# An antibody Fv against a DUF4404 domain-containing protein

The target, a DUF4404 domain-containing protein from Gammaproteobacteria: MLPKEKIKGLISELHEKLSATDSSPEQDLLMAQLQAQLDSWEGPKPANGDIKDVVQELLEELEEKHPKAARVMLEILESLGHLGL

The starting Fv, numbered sequentially along each chain: VH: DVQLQESGPSLVKPSQTLSLTCSVTGDSVSRRIWSWIRKFPGNRLEYMGYVNYSGSAYYNPSLKSRISITRDTSKNQYYLDLNSVTTEDTATYYCANLDLYYWGQGTLVTVSA VL: DIVLTQSPATLSVTPGNSVSLSCRASQSIRDKLHWYQQKSHESPRLLIKYASTLDSGIPSRFSGSGSGTDFTLSINSVETEDFGMYFCQQLEQLPLTFGGGTKLEIK

The predicted pose of the binder on its target:
């Protein structure tokens, strides 16, 4: 599986886990920023570390309230690390 | 490609409800967070609010008692209702995704007696 | 609400010259600032994301810089198609807010 397709799938899974619960406007803003980073990803690797920064910020926001979503975000971070981020 | 298109009346009378539709193609309305923005005469832009992927909404506090944003996933559309309009609500209304990468063409709504 | 103050309000320039447009935030927004161009009767066009990242398809004569509260959009060698309104917009917190705009016009 291509790394981008794996991360796209993990983001889909994140949406699923968060759709079943209340979300704050802060979460919504970060989720939209994450989707925008995915949309702008054109090559085999992201152009910069912005997507990692958004995922880390989202993890800090959600980690205590949403442990299953936090695990998905940690998988995203690990996969980005394998791309050199 | 994500594309957005506004539709609705161009003229609304004071005290009525302004109702607009945004038709989304190229993505499912349930997979993103969708916004309404308006531009007043004189080029001032105002963020009005959004509907998220679970159907919950955020409203700018400046509009909170007058605004409703909803969606219909089966039609792939989302909606703006702005109640009790005055001439000060005359603006070009845009639909867009939350972080404002994709914009509709905009629709001018004039509020006039 | 975070206030974005753009200056100057109007900037007159001869094509071929370079310009800089300022956007100042009332509190730190880190790098969470976008720049848009809007021509008459068109929707806004995204130019710069996150203070300095050029959006796909935008000419390289556009560039952005700054972080925290002070941000600059630069246009090297302005072309005739560049005339119009320019807005900054912050995405640090809701509600999202816009600057008042800078009108770039021919001198």
């Amino acid at each position: 599986m291509l790394p981008k397709e794996k991360i796209k799938g993990l983001i889909s899974e994140l949406h699923e886990k968060l759709s079943a619960t209340d979300s704050s406007p802060e979460q919504d803003l970060l989720m939209a920023q994450l989707q925008a980073q995915l949309d702008s990803w054109e090559g085999p690797k992201p152009a910069n570390g912005d997507i990692k920064d958004v995922v880390q910020e989202l993890l800090e926001e959600l980690e205590e309230k949403h442990p299953k979503a936090a695990r998905v975000m940690l998988e995203i971070l690990e996969s980005l690390g394998h791309l050199g981020l | 490609d994500v594309q957005l298109q506004e539709s609705g009346p161009s003229l609304v009378k004071p005290s009525q409800t302004l109702s607009l539709t945004c038709s989304v193609t190229g993505d499912s309305v349930s997979r993103r967070i969708w916004s309404w923005i308006r531009k007043f005469p004189g080029n001032r832009l105002e963020y009005m609010g959004y509907v998220n992927y679970s159907g919950s909404a955020y409203y700018n506090p400046s509009l909170k008692s007058r605004i409703s944003i909803t969606r219909d996933t089966s039609k792939n559309q989302y909606y703006l209702d702005l109640n009790s309009v005055t001439t000060e609500d005359t603006a070009t209304y845009y639909c867009a995704n939350l972080d404002l990468y994709y914009w509709g063409q905009g629709t001018l709504v004039t509020v006039s007696a | 609400d975070i206030v974005l103050t753009q200056s100057p309000a109007t900037l007159s320039v001869t094509p071929g010259n370079s310009v800089s447009l300022s956007c100042r935030a009332s509190q730190s927004i880190r790098d969470k600032l976008h720049w848009y161009q809007q021509k008459s009767h068109e929707s806004p066009r995204l130019l710069i994301k996150y203070a300095s990242t050029l959006d796909s398809g935008i000419p390289s004569r556009f560039s952005g810089s700054g972080s925290g509260t002070d941000f600059t959009l630069s246009i090297n060698s302005v072309e005739t198609e560049d005339f119009g309104m320019y807005f900054c917009q912050q995405l640090e917190q809701l509600p999202l807010t816009f600057g008042g705009g800078t009108k770039l016009e021919i001198k």

All structures and binding changes described here were predicted by computation rather than observed.

## Heavy-chain CDR2 at target Asp28

The first variant carried heavy-chain Asn52Asp. The asparagine had hydrogen-bonded to target Ser23 and Asp28. This variant was predicted to be by far the weaker binder, and the starting Fv remained the working design. No reliable pose emerged, but a carboxylate beside Asp28 would probably be repelled.

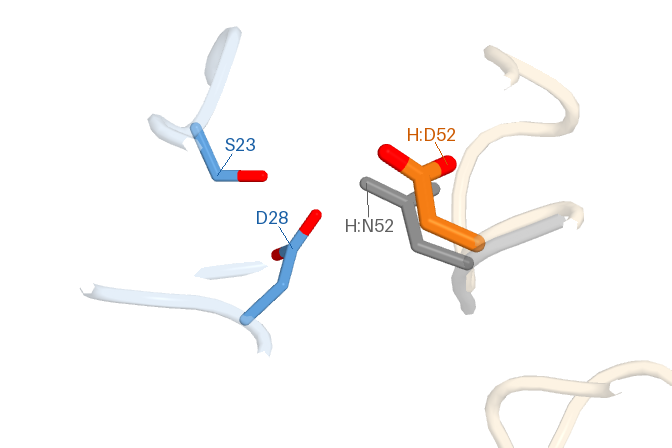
Heavy-chain Asn52Asp near target Ser23 and Asp28, with the old side chain gray, the new one orange and target residues blue. Only one of the repeated predictions is pictured each time, with dashes for its possible hydrogen bonds; the text goes by what most predictions agree on, which may be fewer bonds.

## The light-chain loops and heavy-chain aromatics

Light-chain Tyr50Phe + Thr53Val changed a tyrosine that grazed target Gln33, Gln37 and Asp50 and a threonine that grazed Asn48 and Asp50. Computed affinity was on par with the working design, which was retained. Phe50 lay against target Ala36 and Gln37, and Val53 against Ala47, without evident net benefit.

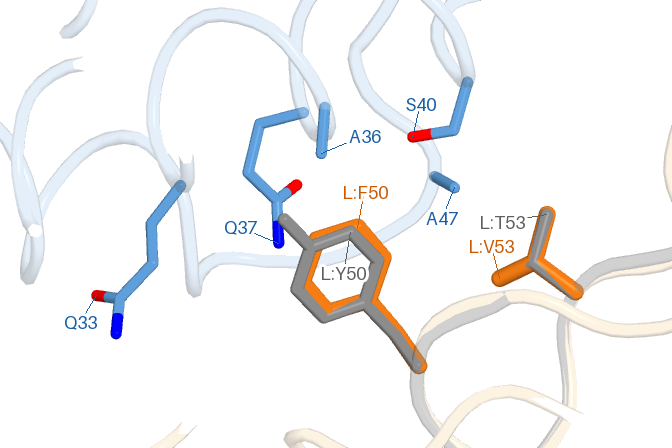
Light-chain Tyr50Phe + Thr53Val near target Ala36, Gln37 and Ala47, with the old binder laid onto the new pose.

Heavy-chain Tyr53Trp came with light-chain Asp31Arg + Gln93Arg. Tyr53 had rested on target His15 and Met31, Asp31 had sat near target Asp50, and Gln93 had brushed target Leu29. Predicted affinity improved, and this became the working design. Trp53 added contact with target Asp28 and a hydrogen bond to Ser19, Arg31 formed a salt bridge with Asp50, and Arg93 stayed peripheral. Turning repulsion into attraction plausibly helped, although no replacement was tested alone.

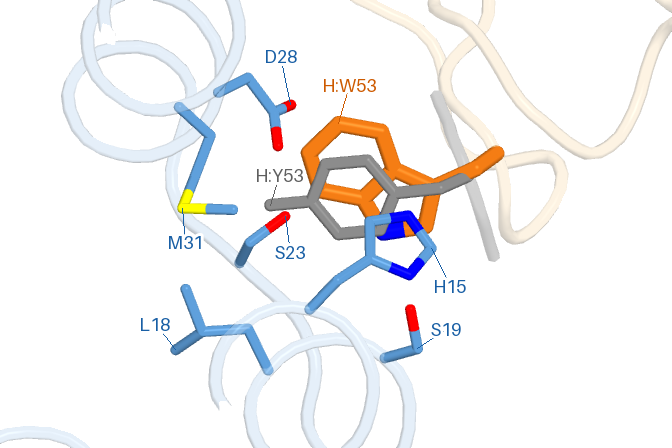
Heavy-chain Tyr53Trp among target His15, Ser19, Asp28 and Met31.

Light-chain Glu92Lys reversed a negative charge that now lay close to target Glu57. Modelled binding held steady, and the replacement was not kept. Lys92 did form a salt bridge with Glu57, but light-chain Arg30 and Lys32 already paired with that carboxylate, perhaps leaving little to gain.

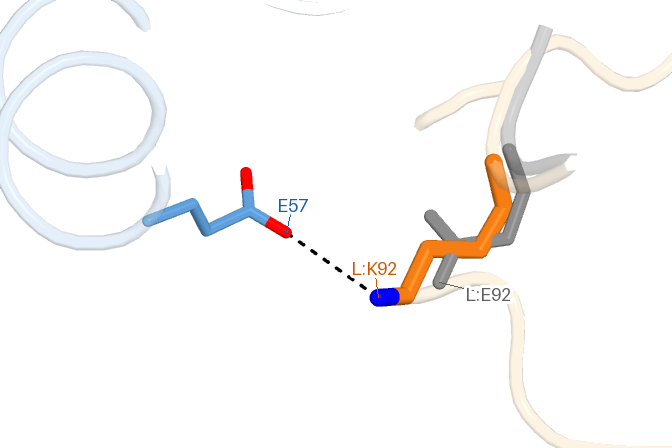
Light-chain Glu92Lys beside target Glu57.

Heavy-chain Tyr50Phe was combined with light-chain Leu91Ile + Arg93Asn. Tyr50 had hydrogen-bonded to target Asp28, the Leu91 backbone had bonded to target Gln33, and Arg93 had skimmed target Leu29. The prediction was essentially unchanged, so the working design stood. Phe50 lost the hydrogen bond but contacted target Pro25 and Asp28, Ile91 kept its bond and leaned on Gln33, and Asn93 made no lasting contact. Added packing may have offset the missing hydroxyl.

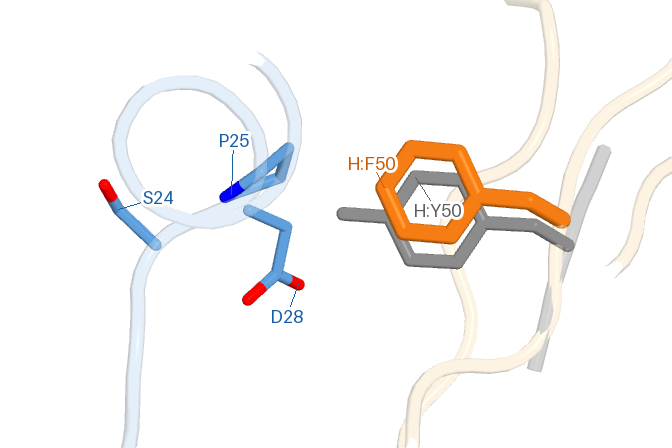
Heavy-chain Tyr50Phe near target Ser24, Pro25 and Asp28.

Heavy-chain Trp53Tyr with light-chain Arg30Asn + Leu91Ala altered the ring on target His15, Ser19, Asp28 and Met31, a salt-bridge partner of Glu57, and a backbone partner of Gln33. In the model, the variant performed about as well as the working design and was not adopted. Tyr53 made only faint contact and Asn30 none that persisted, while Ala91 kept the backbone bond. The contacts did not explain why these losses were tolerated.

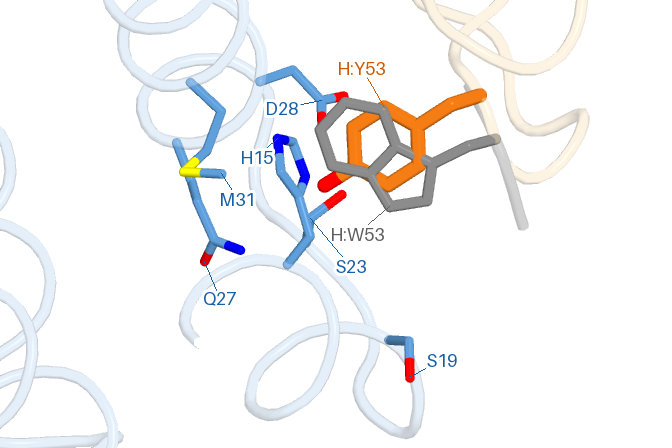
Heavy-chain Trp53Tyr near target His15, Ser19, Asp28 and Met31.

Light-chain Arg30Lys replaced the arginine that lay against target Glu57 and paired with its charge. The variant was predicted to bind neither more strongly nor more weakly, and Arg30 stayed. Lysine preserved the salt bridge, as suited a conservative exchange.

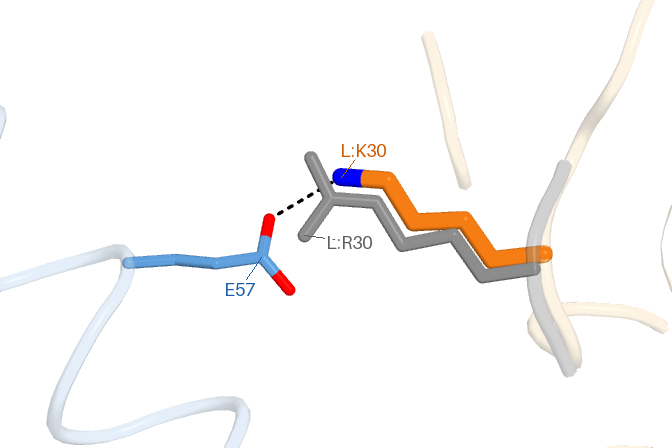
Light-chain Arg30Lys beside target Glu57.

## The helix face around target Ala32 and Gln33

Heavy-chain Asp99Asn + light-chain Tyr50Phe changed an aspartate that scarcely reached target Ala32 and Ala36 and a tyrosine resting on Gln33. In silico, affinity improved, and both replacements were carried forward. Asn99 packed against Ala32 and hydrogen-bonded to its backbone, Phe50 covered Gln33 and Gln37, and light-chain Lys49 gained a hydrogen bond to target Ser40. Removing a charge beside the alanines may have eased burial, but the two contributions were not separated.

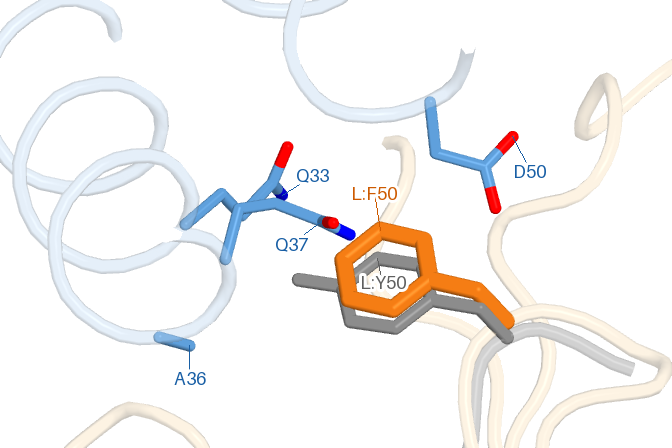
Light-chain Tyr50Phe near target Gln33, Ala36, Gln37 and Asp50.

Heavy-chain Asn99Leu then replaced the amide bonded to the backbone of target Ala32. Predicted affinity rose, giving a new working design. Leu99 gave up that hydrogen bond and settled against Ala32 and Gln33. This single replacement suggested that the patch preferred a nonpolar side chain, which costs less to remove from water.

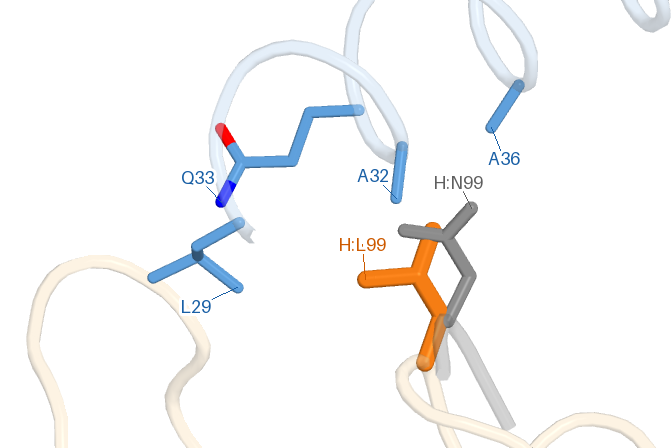
Heavy-chain Asn99Leu near target Leu29, Ala32, Gln33 and Ala36.

## The heavy-chain cluster at target Ser23 and Asp28

Heavy-chain Tyr50Arg + Asn52Tyr exchanged side chains that both hydrogen-bonded to target Asp28. Predicted binding worsened greatly, and the variant was discarded. It could not be placed on the target with confidence, so crowding by the larger residue at position 52 was only a possible explanation.

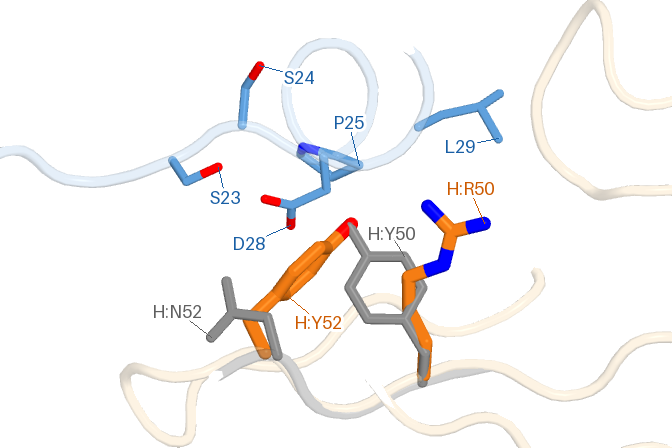
Heavy-chain Tyr50Arg + Asn52Tyr laid onto the earlier design's pose, near target Ser23, Pro25 and Asp28.

Heavy-chain Ile33Ala + Asn52Gln came with light-chain Arg93Val. Ile33 had pressed against target Asp28, Asn52 had hydrogen-bonded to it, and Arg93 had grazed target Leu29. The computed outcome was a decline, and nothing was kept. Ala33 fell out of contact, Gln52 touched Asp28 but bonded to target Ser23 instead, and Val93 remained marginal. A looser hold on Asp28 was the likely cause.

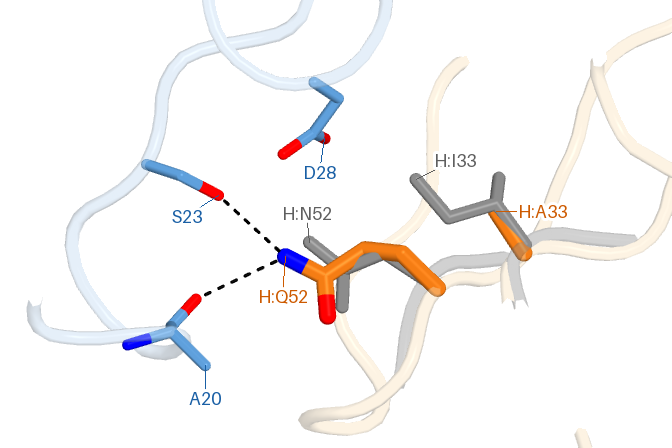
Heavy-chain Ile33Ala + Asn52Gln near target Ala20, Ser23 and Asp28.

## The light chain along target Gln33, Asp50 and Glu57

Light-chain Arg30Tyr + Phe50Tyr changed a salt-bridge partner of target Glu57 and the ring on target Gln33. The variant was predicted to perform worse than the working design and was set aside. Tyr30 had no stable contact, Tyr50 only brushed the helix, and light-chain Lys32 and Leu91 lost their hydrogen bonds to Gln33. Since an earlier variant had tolerated losing Arg30, the disturbance around Gln33 seemed the better explanation.

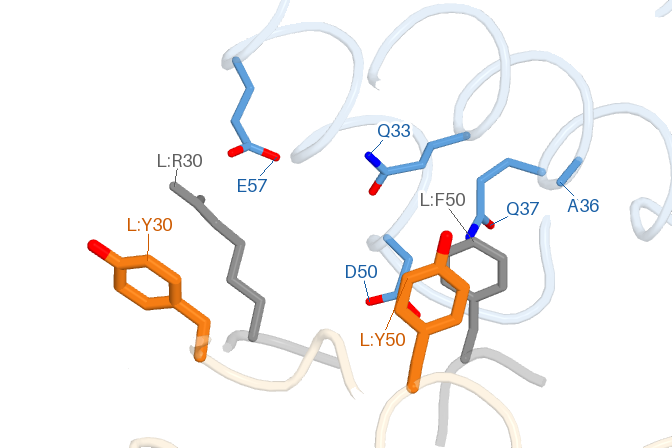
Light-chain Arg30Tyr + Phe50Tyr near target Gln33, Gln37 and Glu57.

Heavy-chain Leu99Ile with light-chain Arg30Gly + Phe50Tyr altered the same light-chain positions and the leucine on target Ala32 and Gln33. This variant was modelled as the weaker binder and was dropped. Ile99 extended to target Ala36, Tyr50 hydrogen-bonded to Gln33, and Gly30 lost contact. Light-chain Lys32 and Leu91 again released Gln33, which may have outweighed the new contacts.

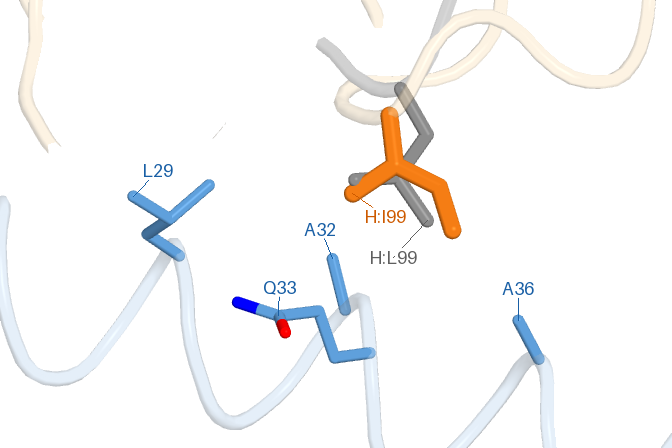
Heavy-chain Leu99Ile near target Ala32, Gln33 and Ala36.

Heavy-chain Tyr58Val with light-chain Arg31Lys + Phe50Ser replaced partners of target Pro25, Asp50 and Gln33, respectively. Computed affinity declined steeply, leaving the working design in place. Val58 still touched Pro25, but Lys31 made no salt bridge with Asp50, and Ser50 no longer covered Gln33. The light-chain losses probably mattered, though their shares were unknown.

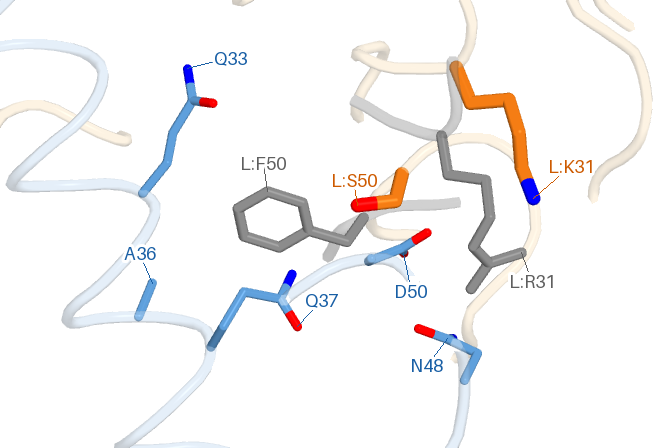
Light-chain Arg31Lys + Phe50Ser near target Gln33, Gln37 and Asp50.

## The target surface from Ser19 to Leu29

Heavy-chain Trp53His + Ser54His changed a tryptophan that by now only skimmed target Ser23 and Asp28 and a serine with no consistent partner. Predicted affinity improved, and the pair entered the working design. His53 lightly touched Asp28, His54 hydrogen-bonded to the backbone of target Ser19, and heavy-chain Ser56 gained a bond to target Asp22. These polar contacts plausibly suited the helix end and adjoining loop, although neither histidine could be credited alone.

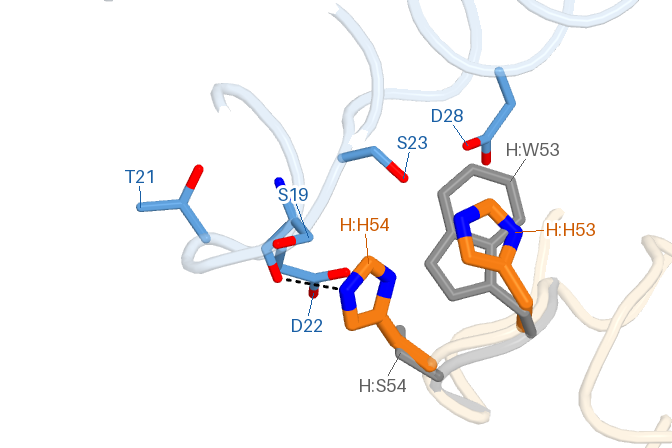
Heavy-chain Trp53His + Ser54His near target Ser19, Asp22, Ser23 and Asp28.

Light-chain Leu96Asp replaced a leucine in glancing contact with target Leu29. Predicted binding was steady, and the leucine was retained. Asp96 found no lasting partner, and light-chain Phe50 lost its packing against target Gln37. Position 96 apparently contributed little in this pose.

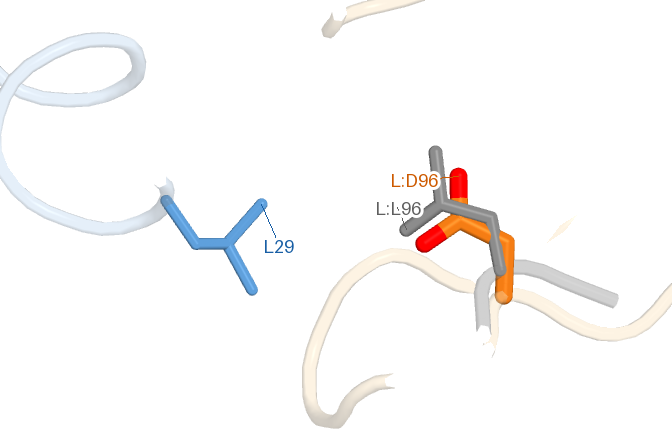
Light-chain Leu96Asp near target Leu29.

## The interface as a whole

The best design carried heavy-chain Tyr53His + Ser54His + Asp99Leu and light-chain Asp31Arg + Tyr50Phe + Gln93Arg. It was predicted to bind far better than the starting Fv, through a confidently modelled interface.

Its sequence: VH: DVQLQESGPSLVKPSQTLSLTCSVTGDSVSRRIWSWIRKFPGNRLEYMGYVNHHGSAYYNPSLKSRISITRDTSKNQYYLDLNSVTTEDTATYYCANLLLYYWGQGTLVTVSA VL: DIVLTQSPATLSVTPGNSVSLSCRASQSIRRKLHWYQQKSHESPRLLIKFASTLDSGIPSRFSGSGSGTDFTLSINSVETEDFGMYFCQQLERLPLTFGGGTKLEIK

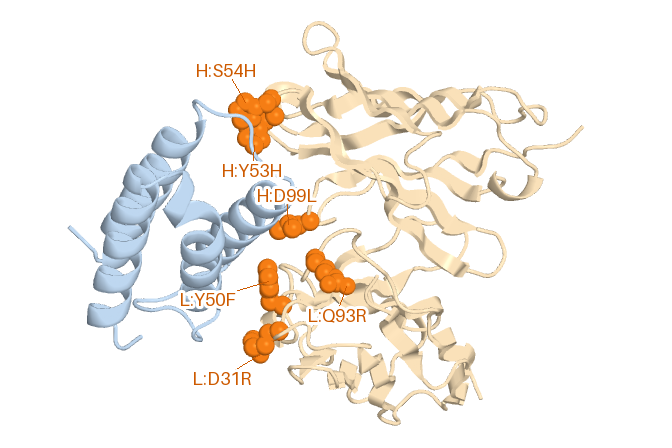
The whole final complex, with the target pale blue, the binder pale orange and side chains that differ from the start as orange spheres.

At the center, the predictions favored nonpolar cover for the target helix from Ala32 to Gln37: leucine at heavy-chain 99 and, less certainly, phenylalanine at light-chain 50, with light-chain Lys32 and the Leu91 backbone bonded to target Gln33. On one flank, they favored positive charge facing target Asp50 and Glu57, including arginine at light-chain 31, although a further cation near Glu57 added nothing. On the other, they favored keeping heavy-chain Ile33, Asn52 and an aromatic residue at 50 around target Asp28, with the histidine pair at heavy-chain 53 and 54 reaching toward target Ser19.

They disfavored an acid at heavy-chain 52, as well as the combinations that enlarged that residue or gave up light-chain Phe50 and loosened the hold on target Gln33. Light-chain 92 and 96 tolerated changes of charge without predicted gain.